Mutating a nanobody against a bacterial DUF1851 protein

The starting design is a nanobody (VHH) modelled against a bacterial DUF1851 domain-containing protein. The structures are computed, and every change in binding described here is a prediction rather than a measurement.

Target: MSGSTTLLIEIGQSWGWTGIAPVQVVKENPFGNLLAQDTNGKYWRLCPEEVSCEIIAESKLELDLLFEDRSFLDDWYMTPLVSLAEDLCGPLPKNRKYHPRVPVVLCGDYGGSNLVTVDQIDQLRFSGDIGRQIKDLPDGSEIELKVVE

Starting nanobody: QVQLVESGGGSVQAGGSLRLSCVASGDTSSIFRVGWFRQAPGKEREGVAALLTRNGVTYYADSVKGRFTVSLDNAKNTVYLQMNSLKPEDTALYYCAARARRALGAPIELYNYYWGQGTQVTVSA

A model of the two together, with the target as the first chain:
């Protein structure tokens, strides 16, 4: 419960440039993906490894239909990738998430030396900063990644 | 569907330069990232450079920063990799790759990657 309030605050601070105004985190996965409801009752998927934050359902009904779809469930739970991450990094400690150091959107791998665990709040800060850079940098700029532990 | 065809590989001496090309055909309208990967014998494939198509933002692996430049010519549907100051450790099969937007509900392992067949780069000492 207390972690949920901290999580909402951090989503707003690190990812608010996307227009998300979260009021509730509904679900999360081991790679730190978050399913959040906004102030307008819409549902967003925040995906740190893809550096994306997009509306995926306009209503609870639409969200419920997505969670009845097997392809969506496979995508959400990421079971083969979680199994790989457990093999590489061990079971996930409390408050940490599996994290590709180089985001997958920028050619990072879900495995190998690119895969680590990171504090959940730090992951949101790091990935939100990358997304803000991509949005705010002049066209044609080279992005600089922060080093994570 | 999208097809990618690489060219421009070859053999050079250390310190030399090569320019790889990757021509894209088919429906490229949903491609949001293009990039280059490489795989040396006995090693896992690694990402080398990426370019986001919306605004041209680029990323480079540390091992190639300052030496390689990725670029996109939209008029020709061609992605380039200019490789300067080549080193023997750059020897690898180089692949062009493109990512399409993931359809809602698509499995992660089916996130619409397209790959070329690869072009060999060999750098002799």
């Amino acid at each position: 419960m207390s972690g949920s309030t901290t999580l909402l605050i951090e989503i707003g601070q690190s990812w608010g440039w996307t227009g998300i105004a979260p009021v509730q985190v509904v679900k999360e996965n081991p790679f730190g993906n978050l399913l959040a409801q906004d102030t307008n009752g819409k549902y967003w998927r925040l995906c740190p490894e893809e550096v994306s934050c997009e509306i995926i359902a306009e209503s609870k009904l639409e969200l419920d239909l997505l969670f009845e779809d097997r392809s969506f469930l496979d995508d959400w739970y990421m079971t083969p990738l979680v199994s790989l991450a457990e093999d590489l990094c061990g079971p996930l400690p409390k408050n940490r998430k599996y994290h590709p150091r180089v985001p997958v959107v920028l050619c990072g791998d879900y495995g190998g030396s690119n895969l680590v665990t990171v504090d959940q709040i730090d992951q949101l800060r790091f990935s939100g900063d990358i997304g803000r850079q991509i949005k705010d940098l002049p066209d044609g700029s080279e992005i600089e990644l922060k080093v994570v532990e | 569907q999208v097809q990618l065809v690489e060219s421009g590989g070859g053999s050079v001496q250390a310190g030399g330069s090569l320019r790889l090309s990757c021509v894209a055909s088919g429906d490229t309208s949903s491609i949001f990232r293009v990039g280059w990967f490489r795989q040396a014998p006995g090693k896992e494939r690694e990402g080398v450079a990426a370019l986001l198509t919306r605004n041209g933002v680029t990323y480079y692996a540390d091992s190639v920063k300052g030496r390689f430049t990725v670029s996109l010519d939209n008029a020709k549907n061609t992605v380039y990799l200019q490789m300067n100051s080549l080193k023997p450790e750059d020897t690898a099969l180089y692949y062009c790759a493109a990512r399409a937007r993931r359809a809602l509900g698509a499995p992660i392992e089916l996130y619409n990657y397209y790959w070329g067949q690869g072009t060999q780069v060999t750098v002799s000492a």

Numbering runs sequentially along each chain, not by an antibody scheme. The nanobody's CDR2 lies along target residues 140 to 143, pairing backbone to backbone, while CDR1, CDR2 and the framework surround the target's Val105, Leu106 and Cys107. CDR3 forms salt bridges with target Glu50 and Asp75. Mutations are always in the nanobody, and each step is compared with the reference, the best design so far.

1. What does Gly56Ser + Val57Ile do in CDR2? Prediction: The variant is a better predicted binder and becomes the reference. Ser56, like the glycine, only grazes target Gly140 and Ser141. Ile57 keeps valine's contact with target Ile143 and also reaches Ser141. The extra carbon may fill space there, though neither mutation is tested alone.

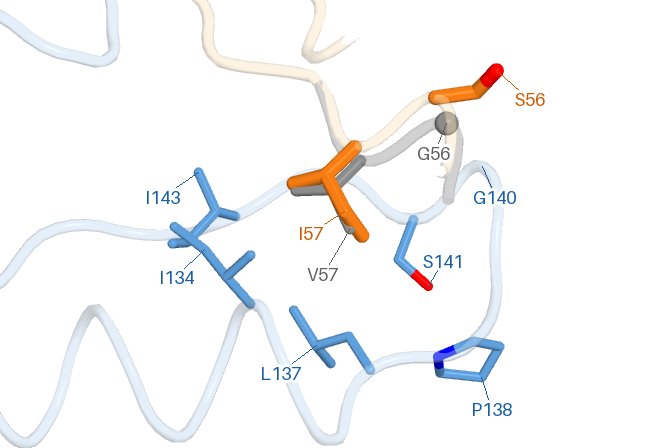
Val57Ile and Gly56Ser near target Gly140, Ser141 and Ile143, with old side chains gray, new ones orange and target residues blue. In every panel, a dashed line is a polar contact in that particular model; the text counts only contacts that most of the models share.

2. How does Tyr59Ile + Glu109Tyr fare? Prediction: Predicted affinity falls sharply, and the complex cannot be modelled reliably. CDR2's Tyr59 lies against target Val102, Leu106, Cys107, Ile143 and Leu145, whereas CDR3's Glu109 has no steady partner. Isoleucine may cover that hydrophobic patch less well than a ring, but either mutation could be responsible.

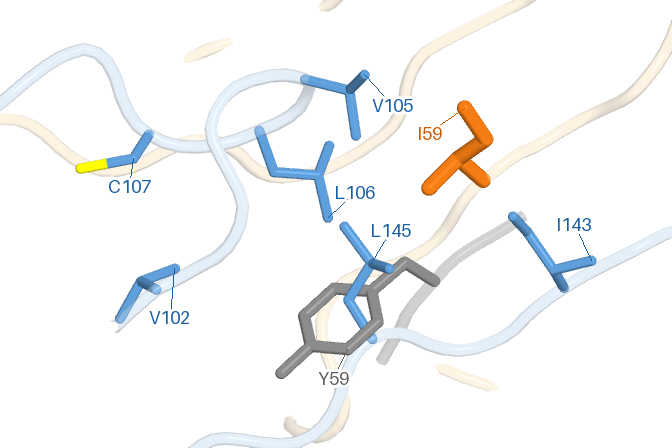
Tyr59Ile among target Val102, Leu106, Ile143 and Leu145.

3. What follows from Asn55Tyr + Tyr111His? Prediction: The pair is predicted to bind far worse, with no dependable placement. In the reference, CDR2's Asn55 hydrogen-bonds to the backbone of target Ile134 and pairs its own backbone with Gly140; CDR3's Tyr111 makes no lasting contact. A bulky ring at 55 plausibly disrupts those bonds, although His111 may contribute.

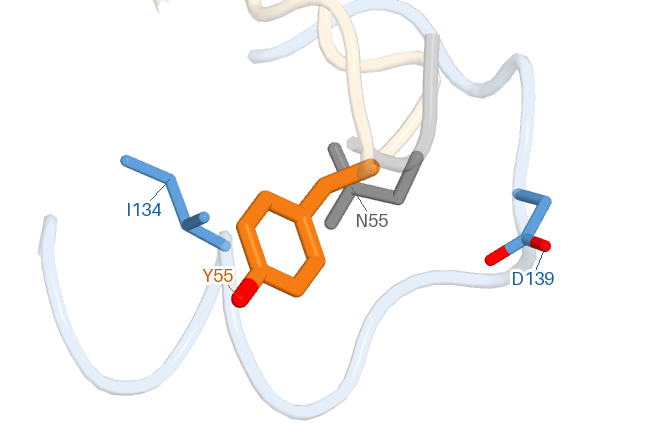
Asn55Tyr beside target Ile134 and Asp139.

4. What about Arg33Glu in CDR1? Prediction: This is a much poorer predicted binder, and its position on the target becomes uncertain. Arg33 rests against target Val105 and Leu106 and hydrogen-bonds to the Leu106 backbone. Glutamate is shorter, oppositely charged and unable to donate a side-chain hydrogen bond to a carbonyl, which probably explains the loss.

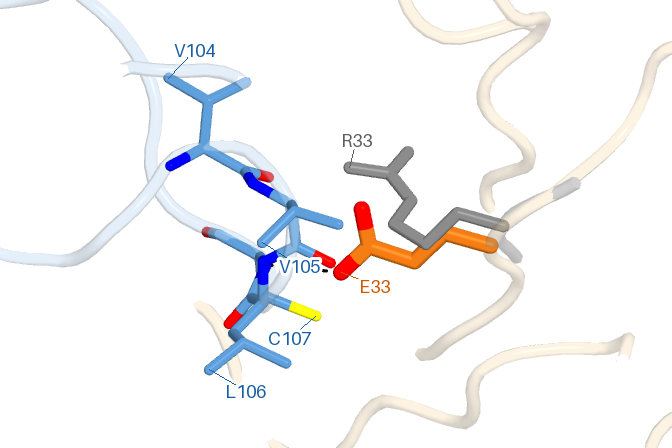
Arg33Glu at the target loop from Val104 to Cys107.

5. And Arg33His + Tyr59Phe? Prediction: Predicted affinity drops steeply, leaving no trustworthy model of the complex. Histidine lacks arginine's reach toward the target's Val105 and Leu106, while phenylalanine keeps the ring at 59 but loses its hydroxyl. Their effects cannot be separated.

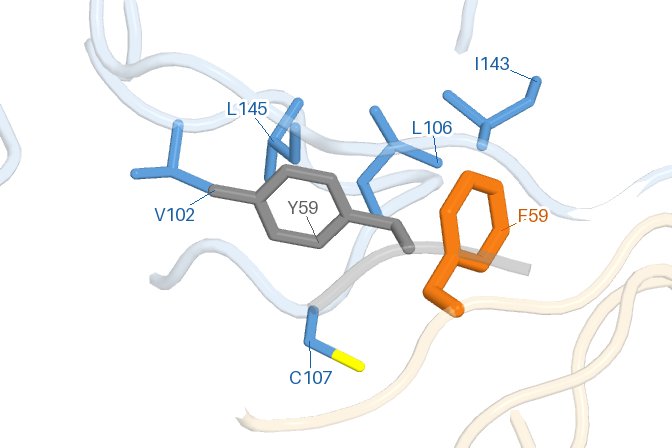
Tyr59Phe near target Val102, Leu106, Ile143 and Leu145.

6. Where does Leu52Pro + Tyr111Arg lead? Prediction: The variant is predicted to bind much worse and is not placed with confidence. CDR2's Leu52 leans on target Ile134, while Tyr111 has no steady contact to lose. Proline could distort the CDR2 backbone, though a cost from Arg111 is also possible.

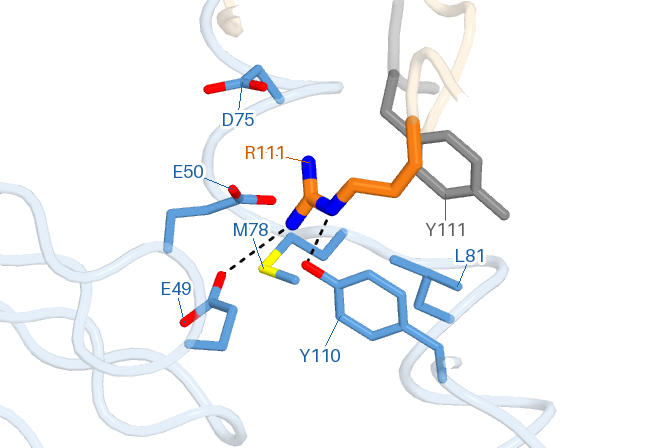
Tyr111Arg near target Glu49, Glu50, Asp75 and Tyr110.

7. What does Asn112Gly do in CDR3? Prediction: Predicted affinity rises, and the mutation is carried forward. Neither residue holds a contact with the target. Elsewhere, Arg33 gains target Cys107 but loses its bond to the Leu106 backbone, and Tyr59 loses Cys107. Glycine may let CDR3 settle differently; the contacts alone do not explain the gain.

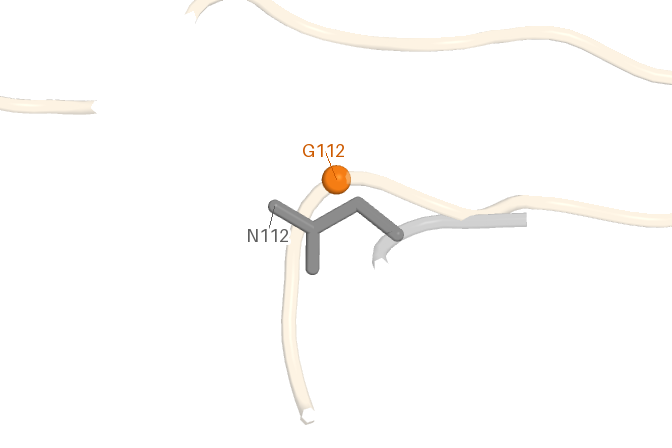
Asn112Gly, with no target residue close enough to draw.

8. How does Ala106Thr compare? Prediction: Predicted binding is essentially unchanged, so the reference stays. This CDR3 alanine has no steady partner, and threonine merely brushes target Ser71, apparently too little to matter.

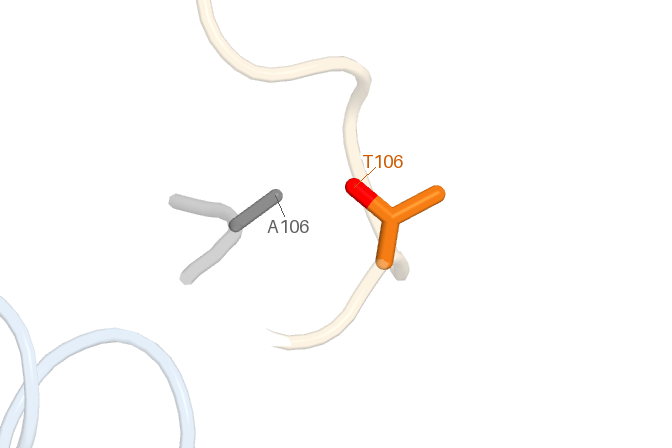
Ala106Thr, with the old binder laid onto the new pose and no target residue close enough to draw.

9. What comes of Arg33His + Leu52Val + Leu104Phe? Prediction: The result is a far poorer predicted binder. Arg33 in the reference now bonds to the target's Val104 backbone and touches Val105 and Cys107. His33 bonds to the Val104 and Val105 backbones but gives up Cys107. Val52 scarcely reaches target Ile134, and CDR3's Phe104 meets target Ile56 as leucine does. Tyr59 also loses target Ile143. New contacts appear elsewhere, but they seem not to offset the shorter side chains at 33 and 52.

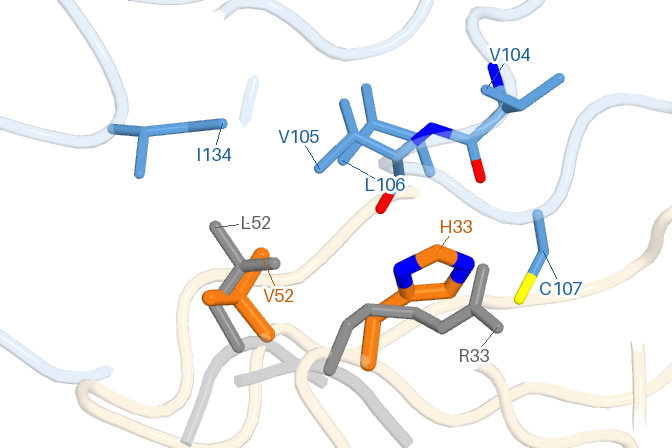
Arg33His and Leu52Val near target Val104 to Cys107 and Ile134.

10. What is the effect of Arg33Ser + Tyr113Asn? Prediction: The design is predicted to bind worse. Ser33 bonds to the target's Val105 backbone but lacks arginine's packing against Val105 and Cys107. CDR3's Asn113 touches Cys107 and bonds to its backbone, where tyrosine only skims the target. Among other shifts, framework Arg45 loses its salt bridge to target Asp109. The new hydrogen bonds apparently do not repay these losses.

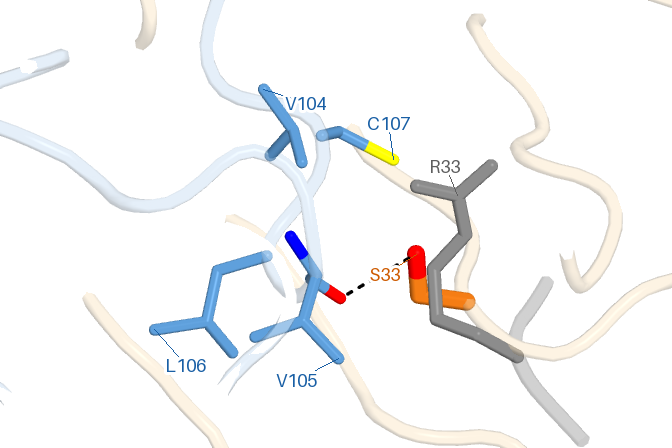
Arg33Ser beside target Val104, Val105, Leu106 and Cys107.

11. What happens with Pro107Val + Ile108Leu + Glu109Ser in CDR3? Prediction: This variant is predicted to bind better and becomes the reference. Val107 meets target Ile56, whereas proline sits against Ser71. Leu108 gives up isoleucine's contact with target Asp75, and Ser109 stays at the fringe of that aspartate. A better hydrophobic match at 107 or less repulsion from Asp75 could help, but no mutation is isolated.

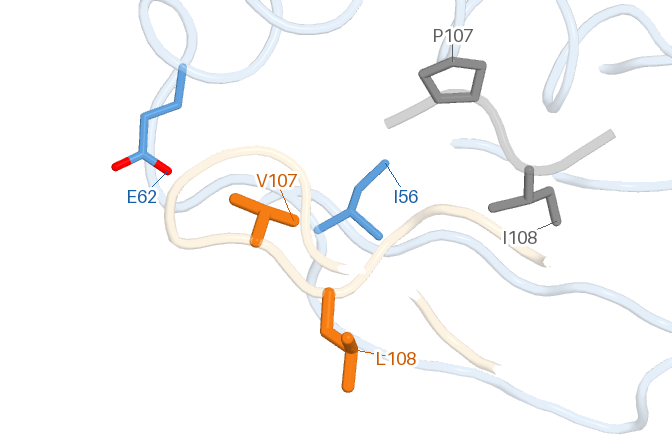
Ile108Leu and Pro107Val with target Ile56 and Glu62, the old binder laid onto the new pose.

12. How about Arg33Tyr + Ala50Tyr + Leu110Ser? Prediction: Predicted affinity falls a long way, and no reliable arrangement emerges. Arg33 and CDR2's small Ala50 both sit against the target loop ending at Cys107, so added rings may crowd it. CDR3 also gives up the leucine that rests on target Asp75.

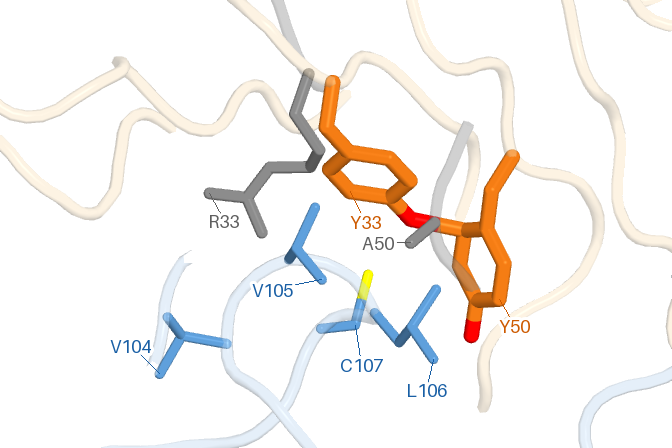
Arg33Tyr and Ala50Tyr at target Val104 to Cys107.

13. What does Phe32Tyr + Leu104Tyr change? Prediction: The variant is about as good a predicted binder as the reference, which stays. CDR1's Tyr32 hydrogen-bonds to target Glu50 and lies against Val105, both of which phenylalanine only grazes. Tyr104 loses leucine's faint contacts with target Leu66 and Asp69. The added bond may merely replace one to water.

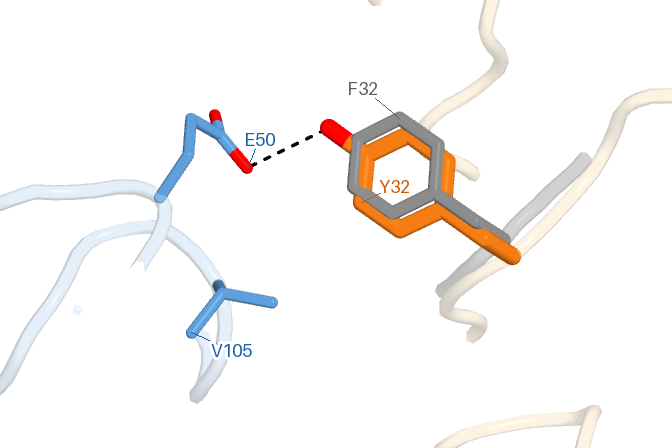
Phe32Tyr next to target Glu50 and Val105.

14. And Ser56Tyr + Leu108Tyr + Leu110Ile? Prediction: Predicted affinity holds about level, and the mutations are not kept. Tyr56 remains marginal to target Gly140 and Ser141. Tyr108 gains target Phe72 and Asp75, while position 110 shifts from Asp75 to Asp74. The extra contact brings no evident net benefit.

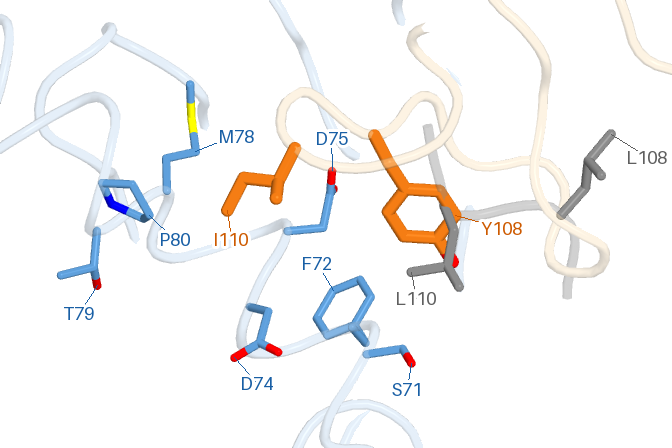
Leu108Tyr and Leu110Ile near target Phe72, Asp74 and Asp75, with the old binder laid onto the new pose.

15. What results from Arg33Glu + Tyr59Phe? Prediction: The pair is predicted to bind far worse, with the complex left uncertain. It replaces both the arginine bonded to the target's Val104 backbone and the tyrosine covering its hydrophobic patch. Arg33Glu alone is very costly in step 4, so this says little about Phe59.

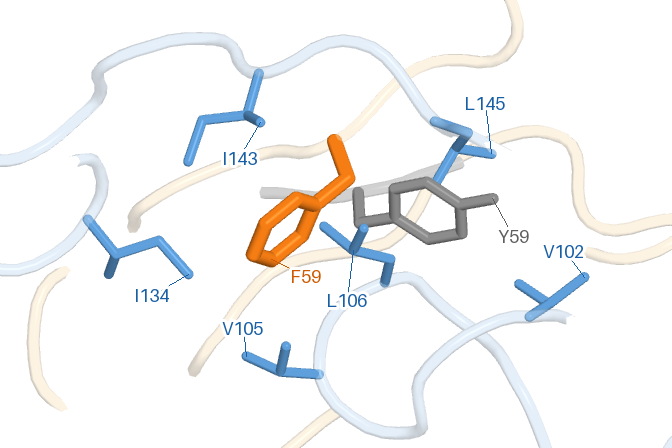
Tyr59Phe amid target Val102, Leu106, Ile143 and Leu145.

The best design comes from step 11 and carries Gly56Ser + Val57Ile + Pro107Val + Ile108Leu + Glu109Ser + Asn112Gly. It is a far better predicted binder than the start, with a confidently modelled interface.

Final nanobody: QVQLVESGGGSVQAGGSLRLSCVASGDTSSIFRVGWFRQAPGKEREGVAALLTRNSITYYADSVKGRFTVSLDNAKNTVYLQMNSLKPEDTALYYCAARARRALGAVLSLYGYYWGQGTQVTVSA

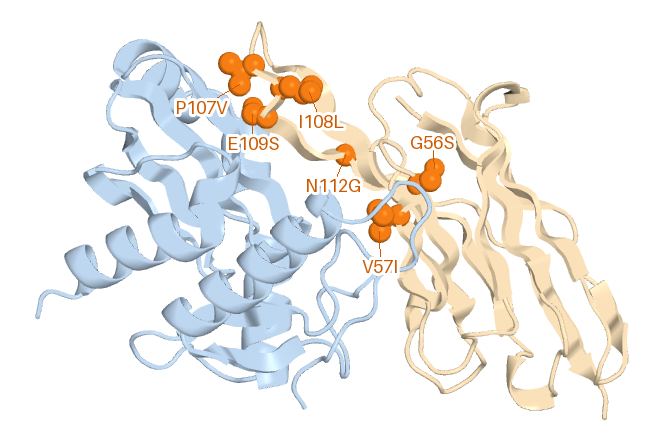
The whole final complex, target pale blue and nanobody pale orange, with side chains that differ from the start as orange spheres.

For this target, the predictions favor a long hydrogen-bond donor, Arg33, at the target's Val104 to Cys107 loop, with small Ala50 against the same loop. They favor hydrophobic Leu52, Ile57 and Tyr59 over the surface formed by target Val102, Leu106, Ile134, Leu137, Ile143 and Leu145, with Asn55 and Thr58 bonding to the target backbone. Around this core, nanobody Arg45, Arg99 and Arg101 pair with target Asp109, Glu50 and Glu54, and framework Glu44 bonds to target Ser113. In CDR3, glycine is favored at 112, as is the combination that puts Val107 against target Ile56.

The clearest thing to avoid is glutamate at 33, and every variant replacing that arginine is a poorer predicted binder. Bulky residues at 50 or 55 and replacements at 52, 59 or 111 also look risky, though they are tested only in combinations. Adding aromatic contacts at the rim offers no predicted gain here.